The binder covers a helical surface on a transcriptional regulator from Eubacteriaceae. This patch mixes long, positively charged side chains with polar ones and with small residues that leave the helix backbone accessible.

Target sequence, possibly a single domain of the protein: MNESKKNILVRLNRIEGQIRGIQKMIENDEECKSVLTQLSAVKSALDSTSAIILDAHAKKCLRGIIDKDDEMDIEELMALMKKFLK

Starting binder, a nanobody of 122 residues: QVQLQESGGGLVQAGGSLRLSCAVSGSISKDPFMDWYRQAPGKQRELVASLYEDREIYYADSVKGRFTITRDNAKNTVYLQMNSLKPEDTAVYYCHAQEEDDDDPKDFLFYWGQGTQVTVSS

Folding the sequences together gives this model.
């Protein structure tokens, strides 16, 4: 397993834990502000993880183009980048 | 109970530097995620930097090369070194921690500090 994949999995595990924690906060009737603050943190953590995944995908796509082993064209890559980097 | 307390904020001119500190009190696990977030007026809270197992695992693009997250385990303190500050860095900076439960590694606890204001004047 390469280092980038391990980093992505660690971050996804973190996000899973944050979501489970939010579920418990809601079950325990914790304050709206606290729940929404943690939701904002989860959203930011997911955005950062998406950026890492997109970077790894872009590098793979660019190598495929260079090697004429095309897995994805440039237009599709640009569309994904716009969607996740917003 | 775990508590996070930020310090080191203040007013600084553009191009200047600040170092934020986040003191961790209470019993926290050995390998928590340690993060800095910031929130500018009228904006959502943004992840700025993240540290896990003494590795820098994230920097926002807007701060890469200028900010550095570090941890001093002996002092149980996390730092954010902010160099080449810009007016756009003006925000309340929050320390955030997430730890795994020792008895159930799938359960997580998270903590927020109260925030420290950083103001960068032009």
């Amino acid at each position: 397993m390469n280092e980038s994949k391990k980093n992505i999995l660690v971050r996804l595990n973190r996000i899973e834990g944050q979501i489970r924690g939010i579920q418990k906060m809601i079950e325990n009737d914790e304050e709206c502000k606290s729940v929404l603050t943690q939701l904002s943190a989860v959203k930011s953590a997911l955005d950062s993880t998406s950026a890492i995944i997109l970077d790894a995908h872009a590098k793979k796509c660019l190598r495929g183009i260079i090697d004429k082993d095309d897995e994805m064209d440039i237009e599709e890559l640009m569309a994904l980048m716009k969607k996740f980097l917003k | 109970q775990v508590q996070l307390q930020e310090s080191g904020g203040g007013l600084v001119q553009a191009g200047g530097s600040l170092r934020l500190s986040c003191a961790v009190s209470g019993s926290i696990s050995k390998d928590p995620f340690m993060d800095w977030y910031r929130q500018a007026p009228g904006k959502q809270r943004e992840l700025v930097a993240s540290l896990y197992e003494d590795r820098e695992i994230y920097y926002a693009d807007s701060v890469k090369g200028r900010f550095t997250i570090t941890r001093d385990n002996a002092k149980n303190t996390v730092y954010l070194q902010m160099n080449s500050l810009k007016p756009e860095d003006t925000a309340v900076y929050y320390c955030h921690a997430q730890e795994e439960d020792d008895d159930d590694p799938k359960d997580f606890l998270f903590y927020w500090g109260q925030g420290t204001q950083v103001t960068v004047s032009s």

Residues are numbered sequentially along each chain, not by an antibody scheme. All structures and effects on binding were computed rather than measured, and reflect how a structure prediction model judged the interface. Each candidate carried two replacements and was compared with the baseline, the best design up to that point. The starting nanobody could not be placed reliably on the target, so its residues had no assignable contacts.

## Candidate 1

The binder's Phe33 in CDR1 and Tyr52 in CDR2 both went to Leu. The candidate underperformed in silico. Trading two aromatic rings for smaller hydrophobic groups left the binding mode unresolved, with no contacts to explain the loss.

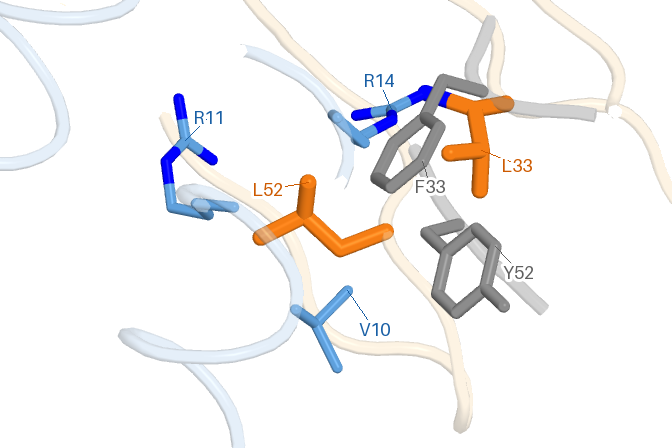
Phe33 to Leu and Tyr52 to Leu near the target's Val10, Arg11 and Arg14, with old side chains in gray, new ones in orange and target residues in blue. Dashes in these pictures mark polar contacts in a single prediction; some don't hold up in repeat predictions, and the text doesn't count them.

## Candidate 2

The replacements were Tyr52 to Phe and, in CDR3, Asp107 to Thr. Predicted affinity fell. The binder had shed a hydroxyl group and a negative charge, but its placement remained too uncertain to blame either.

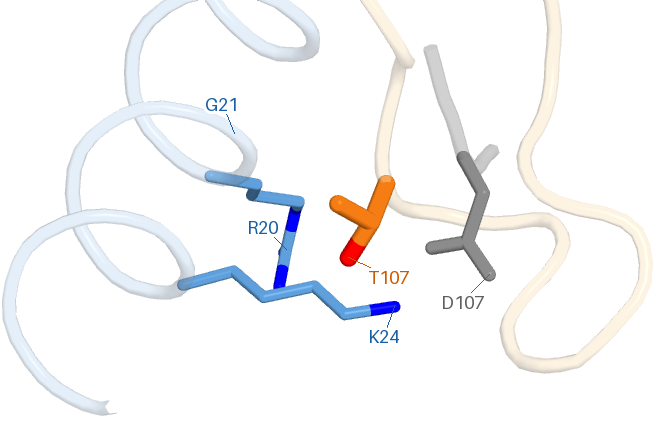
Asp107 to Thr, with the target's Arg20, Gly21 and Lys24.

## Candidate 3

Asp35 to Ala in CDR1 was paired with Ser50 to Arg in CDR2. This was a predicted loss, again without a dependable pose. Both changes made the binder more positive, which may suit an arginine-rich surface poorly.

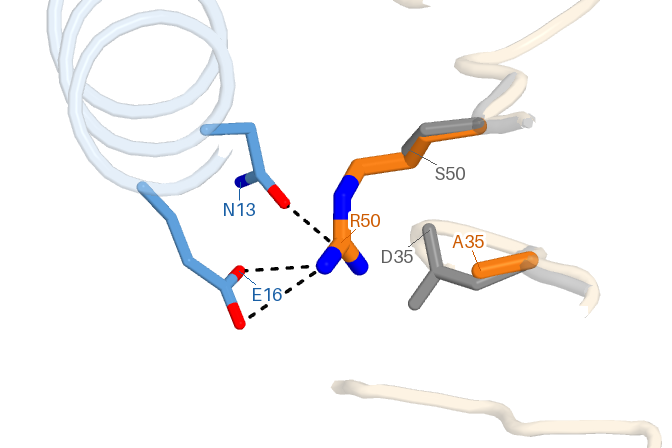
Ser50 to Arg and Asp35 to Ala near the target's Asn13 and Glu16, with the old binder laid onto the new pose.

## Candidate 4

Two binder rings became acids, Phe33 to Glu and Tyr52 to Asp. The pair underperformed in silico, and no clear binding mode emerged. Adding negative charge was evidently not enough, at least at the expense of these rings.

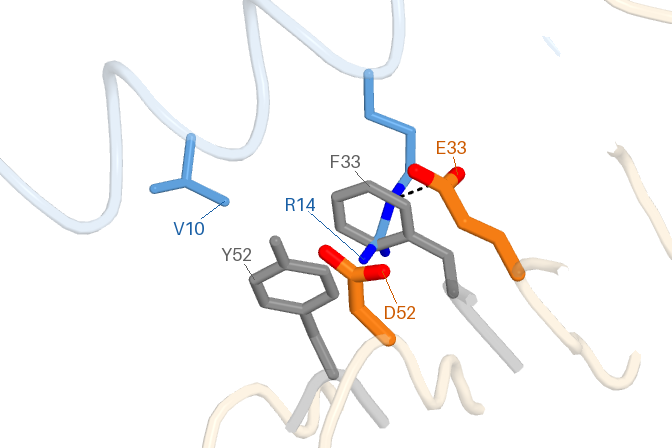
Phe33 to Glu and Tyr52 to Asp, with the target's Val10 and Arg14.

## Candidate 5

Phe33 to Glu returned, now with Tyr58 to Phe in CDR2. Predicted affinity fell below the baseline. With the nanobody's position still unsettled, no contact could account for it.

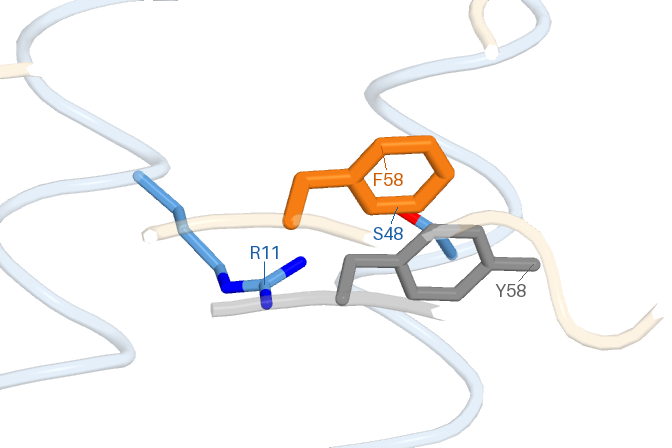
Tyr58 to Phe beside the target's Arg11 and Ser48.

## Candidate 6

The binder received Ile57 to Glu in CDR2 and Phe110 to Thr in CDR3. The result was a predicted loss. Giving up two hydrophobic side chains may have cost packing surface, though no trustworthy pose was available to check this.

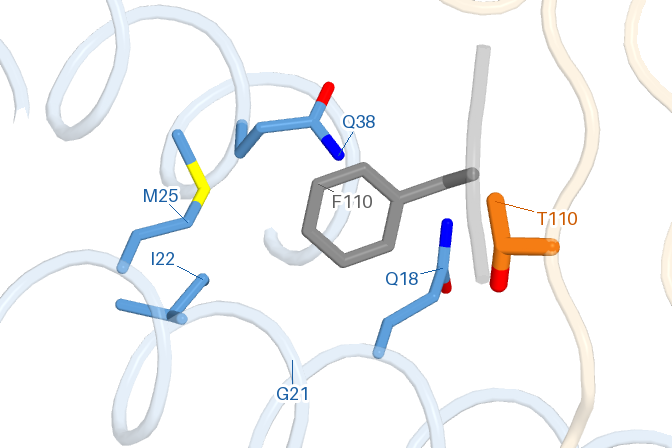
Phe110 to Thr, with the target's Gln18, Gly21, Ile22, Met25 and Gln38.

## Candidate 7

Asp35 to Lys reversed a charge in CDR1, while Phe108 to Asn removed a ring from CDR3. The candidate underperformed in silico. Its placement was doubtful too, leaving the cause open and the starting design as the baseline.

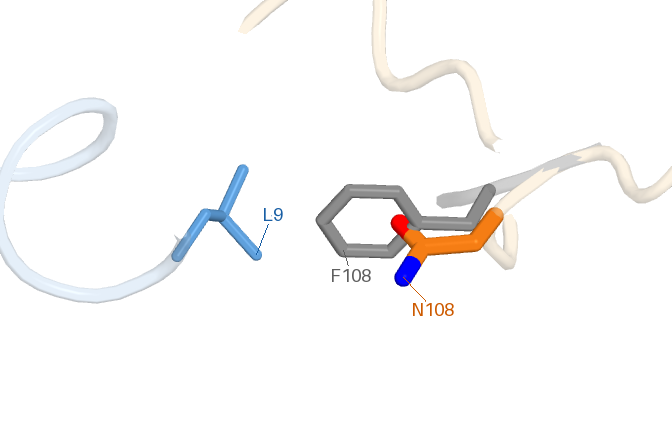
Phe108 to Asn near the target's Leu9, with the old binder laid onto the new pose.

## Candidate 8

Tyr58 to Asn was combined with Phe108 to Tyr, at binder positions with no established partners. This brought a predicted gain, and the candidate became the baseline.

The nanobody now had a credible pose. Asn58 hydrogen-bonded to the target's Arg11 and Ser48 and rested against Arg11, while Tyr108 lay over the target's Gly17. A short polar group plausibly fitted between those hydrogen-bond partners better than a ring, and glycine leaves room for an aromatic group to approach a helix. Either replacement could have driven the gain.

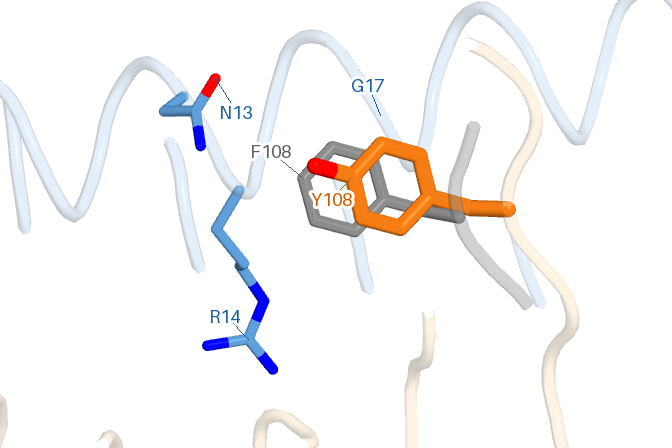
Phe108 to Tyr, with the target's Asn13, Arg14 and Gly17.

## Candidate 9

Both replacements fell in CDR2, Ser50 to Tyr and Tyr52 to Thr. Ser50 had hydrogen-bonded to the target's Arg14, and Tyr52 had leaned on its Val10. Predicted affinity fell, and the pose became unreliable again. A bulky ring may have crowded Arg14, or threonine may have been too short to cover Val10.

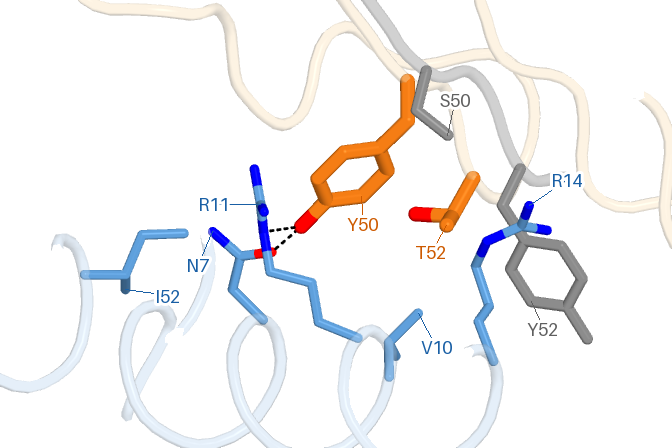
Ser50 to Tyr and Tyr52 to Thr, with the target's Asn7, Val10, Arg11, Arg14 and Ile52.

## Candidate 10

CDR3 took Glu99 to Lys and Phe110 to Leu. Glu99 had no consistent partner, whereas Phe110 had touched the target's Gln18, Gly21, Met25 and Gln38. The predicted gain was large, and both replacements entered the baseline.

Leu110 kept all those contacts except Met25, and Lys99 found no regular partner. Elsewhere, the binder's Phe33, Ile57 and His96 gained packing against the target's Asn13, Val10 and Gln18, respectively. Hydrogen bonds from the binder's Gln44 to the target's Lys43 and from its Gln98 to the target's Arg14 backbone disappeared. The smaller leucine may have let the nanobody settle more snugly, although an indirect effect of Lys99 cannot be excluded.

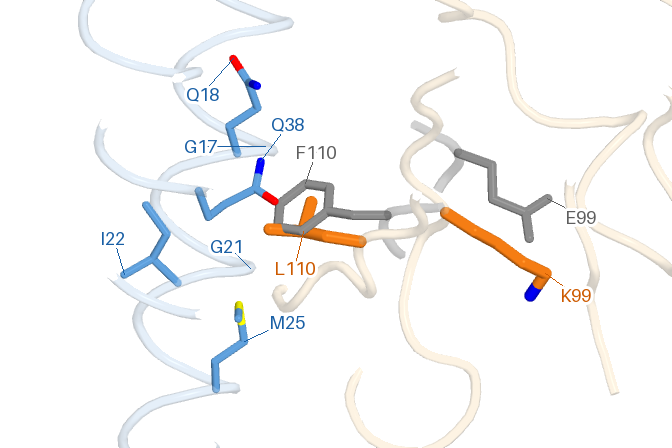
Phe110 to Leu and Glu99 to Lys, with the target's Gly17, Gln18, Gly21, Ile22, Met25 and Gln38.

## Candidate 11

The binder changes were Phe33 to Tyr and Gln98 to Glu. Phe33 had covered the target's Val10, Asn13 and Arg14, while Gln98 had touched its Gly17 and hydrogen-bonded to its Gln18 backbone. The candidate underperformed in silico.

Tyr33 exchanged packing on Asn13 for a hydrogen bond, and Glu98 kept the old contacts and also reached Arg14. These contacts do not explain the loss, though partly burying a new hydroxyl or charge can be costly.

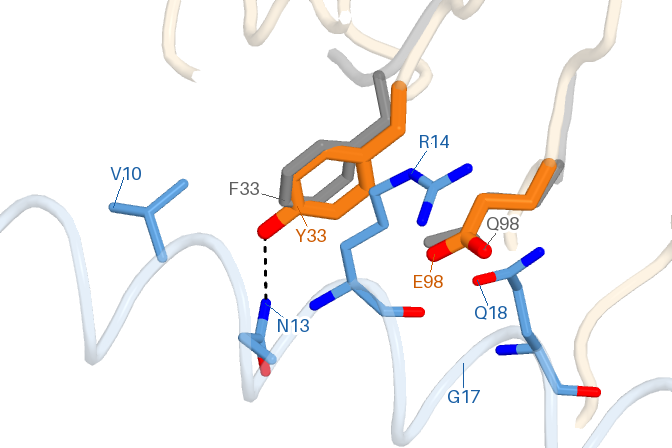
Gln98 to Glu and Phe33 to Tyr, with the target's Val10, Asn13, Arg14, Gly17 and Gln18.

## Candidate 12

Asn58 to Asp came with Leu109 to Tyr in CDR3. Asn58 had hydrogen-bonded to the target's Arg11 and Ser48, while Leu109 had made no lasting contact. Predicted affinity rose, and this became the baseline.

Asp58 formed a salt bridge with Arg11 and kept the Ser48 bond, while Tyr109 packed against the target's Lys24. The binder's Gln98 shifted its backbone partner from the target's Gln18 to Arg14. Both replacements may have helped, since aspartate adds a complementary charge in nearly the same shape, and a ring can lie along lysine's hydrocarbon stem.

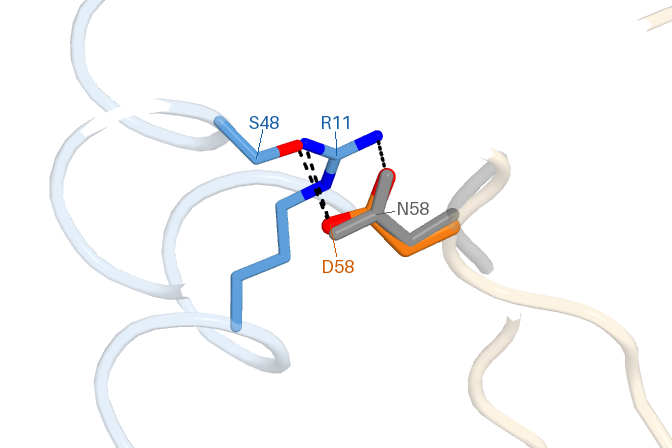
Asn58 to Asp, with the target's Arg11 and Ser48.

## Candidate 13

Asp35 to Ser accompanied Lys106 to Arg in CDR3. Asp35 had formed a salt bridge with the target's Arg14, and Lys106 had sat near the similarly charged target Arg20. A predicted loss followed.

Ser35 only grazed Arg14, Arg106 pressed against Arg20 with the charge conflict intact, and the binder's Gln98 returned to the target's Gln18 backbone. The missing salt bridge is a likely cause, consistent with the earlier losses involving Ala35 and Lys35, though none of these changes was tested alone.

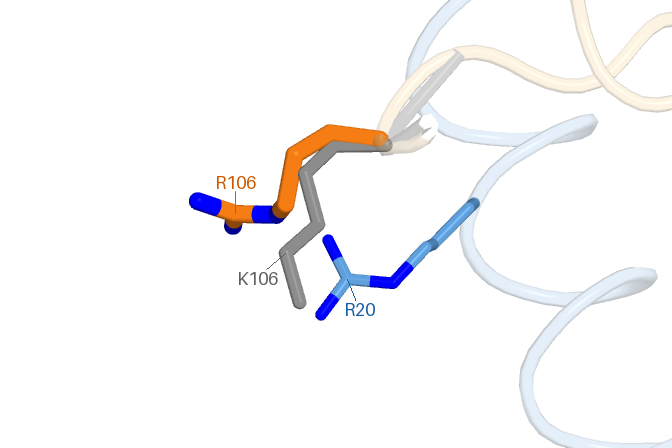
Lys106 to Arg beside the target's Arg20.

## Candidate 14

Two binder acids were replaced, Asp58 to Pro and Asp107 to Ser. Asp58 had engaged the target's Arg11 and Ser48, and Asp107 had packed and paired charges with its Lys24. Predicted affinity fell.

Pro58 made only a backbone hydrogen bond to Arg11, and the neighboring Ile57 lost its backbone bonds to the target's Asn7 and Arg11. Ser107 hydrogen-bonded to Lys24, which gained a salt bridge from the binder's Asp101. Given that compensation, the disruption in CDR2 seems the likelier cause.

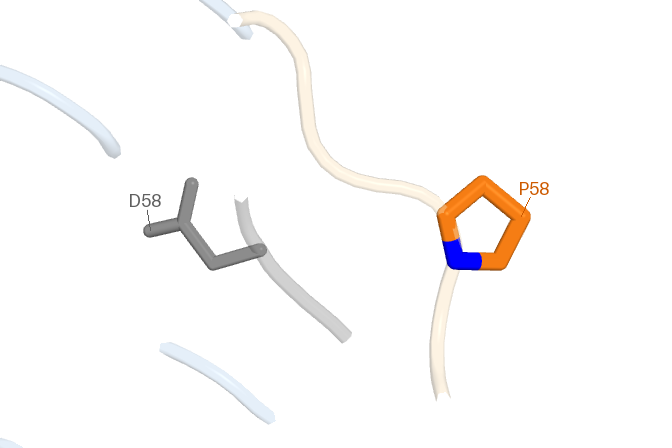
Asp58 to Pro, with the old binder laid onto the new pose and no target residue near enough to draw.

## Candidate 15

Arg55 to Gly in CDR2 was paired with Asp107 to Asn. Arg55 had merely brushed the target's Val10, whereas Asp107 had held the salt bridge to its Lys24. The candidate underperformed by a wide margin in silico.

Gly55 had no stable contact, and Asn107 touched Lys24 without the charge pairing. The binder's Tyr52 gained packing on the target's Arg11 and Arg14, but its Phe33 left Val10 and Asn13, and its Ser50 lost the Arg14 hydrogen bond. Glycine may have loosened CDR2, compounding the loss of the salt bridge.

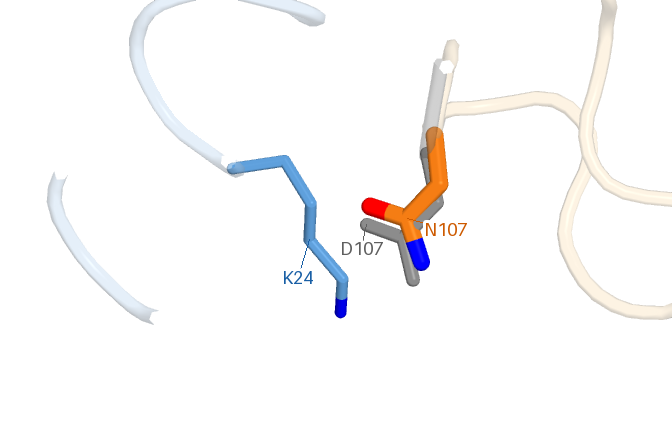
Asp107 to Asn beside the target's Lys24.

## Candidate 16

The binder received Ile57 to Ala and Leu110 to Lys. Ile57 had packed on the target's Val10 and bonded through its backbone to Asn7 and Arg11, while Leu110 had nestled among the target's Gln18, Gly21 and Gln38. Predicted affinity fell sharply, and the nanobody could no longer be placed with confidence. Alanine offers little packing surface, and lysine probably put a charge into a site better suited to a hydrophobic group.

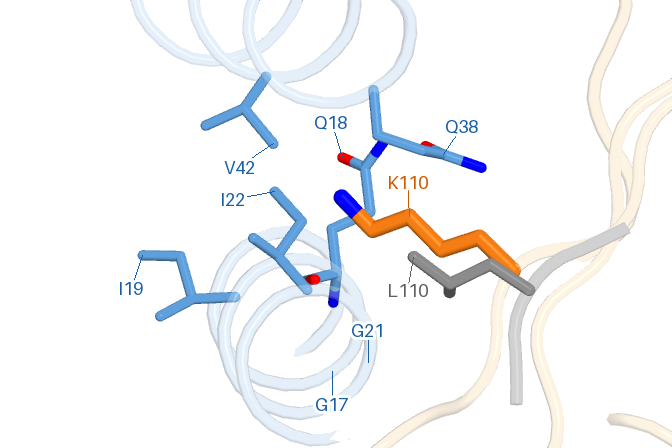
Leu110 to Lys near the target's Gln18, Gly21, Ile22 and Gln38, with the variant laid onto the earlier design's pose.

## Candidate 17

The replacements were Tyr108 to Gly and Tyr111 to Gln, both in CDR3. Tyr108 had lain across the target's Gly17 and Arg20, while Tyr111 had only skimmed its Gln38. The predicted loss was large.

Neither new residue held a contact, and the binder's His96 lost its packing on the target's Gln18. Removing the ring at 108 probably cost both surface coverage and loop rigidity, although Tyr111 may also have supported the loop.

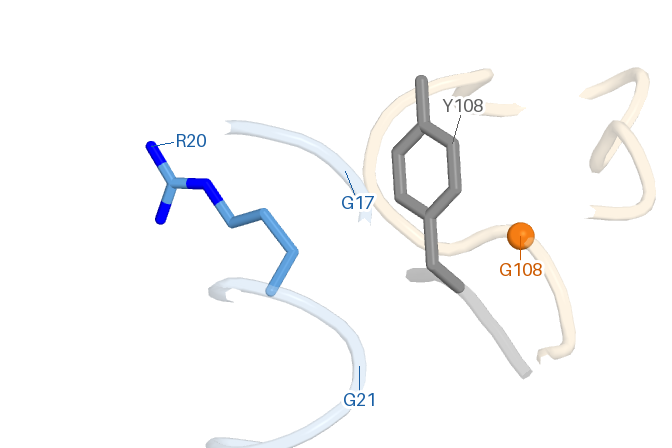
Tyr108 to Gly, with the target's Gly17, Arg20 and Gly21.

## What the target wants

Candidate 12 was the best design overall, carrying Tyr58 to Asp, Glu99 to Lys, Phe108 to Tyr, Leu109 to Tyr and Phe110 to Leu. It far outperformed the starting nanobody in silico, with a moderately confident predicted interface.

Final sequence: QVQLQESGGGLVQAGGSLRLSCAVSGSISKDPFMDWYRQAPGKQRELVASLYEDREIDYADSVKGRFTITRDNAKNTVYLQMNSLKPEDTAVYYCHAQKEDDDDPKDYYLYWGQGTQVTVSS

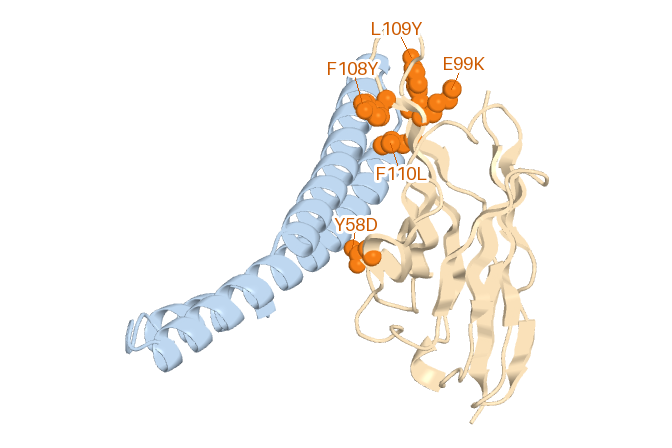
The whole final complex, with the target in pale blue, the binder in pale orange and side chains that differ from the start as orange spheres.

The predictions favor acids placed opposite particular positive charges. The binder's Asp35, Asp58 and Asp107 paired with the target's Arg14, Arg11 and Lys24, respectively, and a small Ser50 gave Arg14 a further hydrogen bond.

They also favor hydrophobic packing around those pairs. The binder's Phe33, Tyr52 and Ile57 covered the target's Val10. In CDR3, tyrosine at 108 suited the target's Gly17 and Arg20, tyrosine at 109 lay along its Lys24, and a medium-sized leucine at 110 fitted beside its Gln18, Gly21 and Gln38. The binder's framework residues Tyr37, Arg45, Leu47 and Trp112, never varied, covered the target's helix from Thr37 to Ala45.

Since replacements always came in pairs, individual lessons remain inferences. The predictions argue against neutralizing the three acids, enlarging Ser50, or exchanging the packing residues for tiny or charged ones. They also discourage proline at binder position 58 and glycine at 55 or 108, where the shape of the loops may matter as much as direct contact.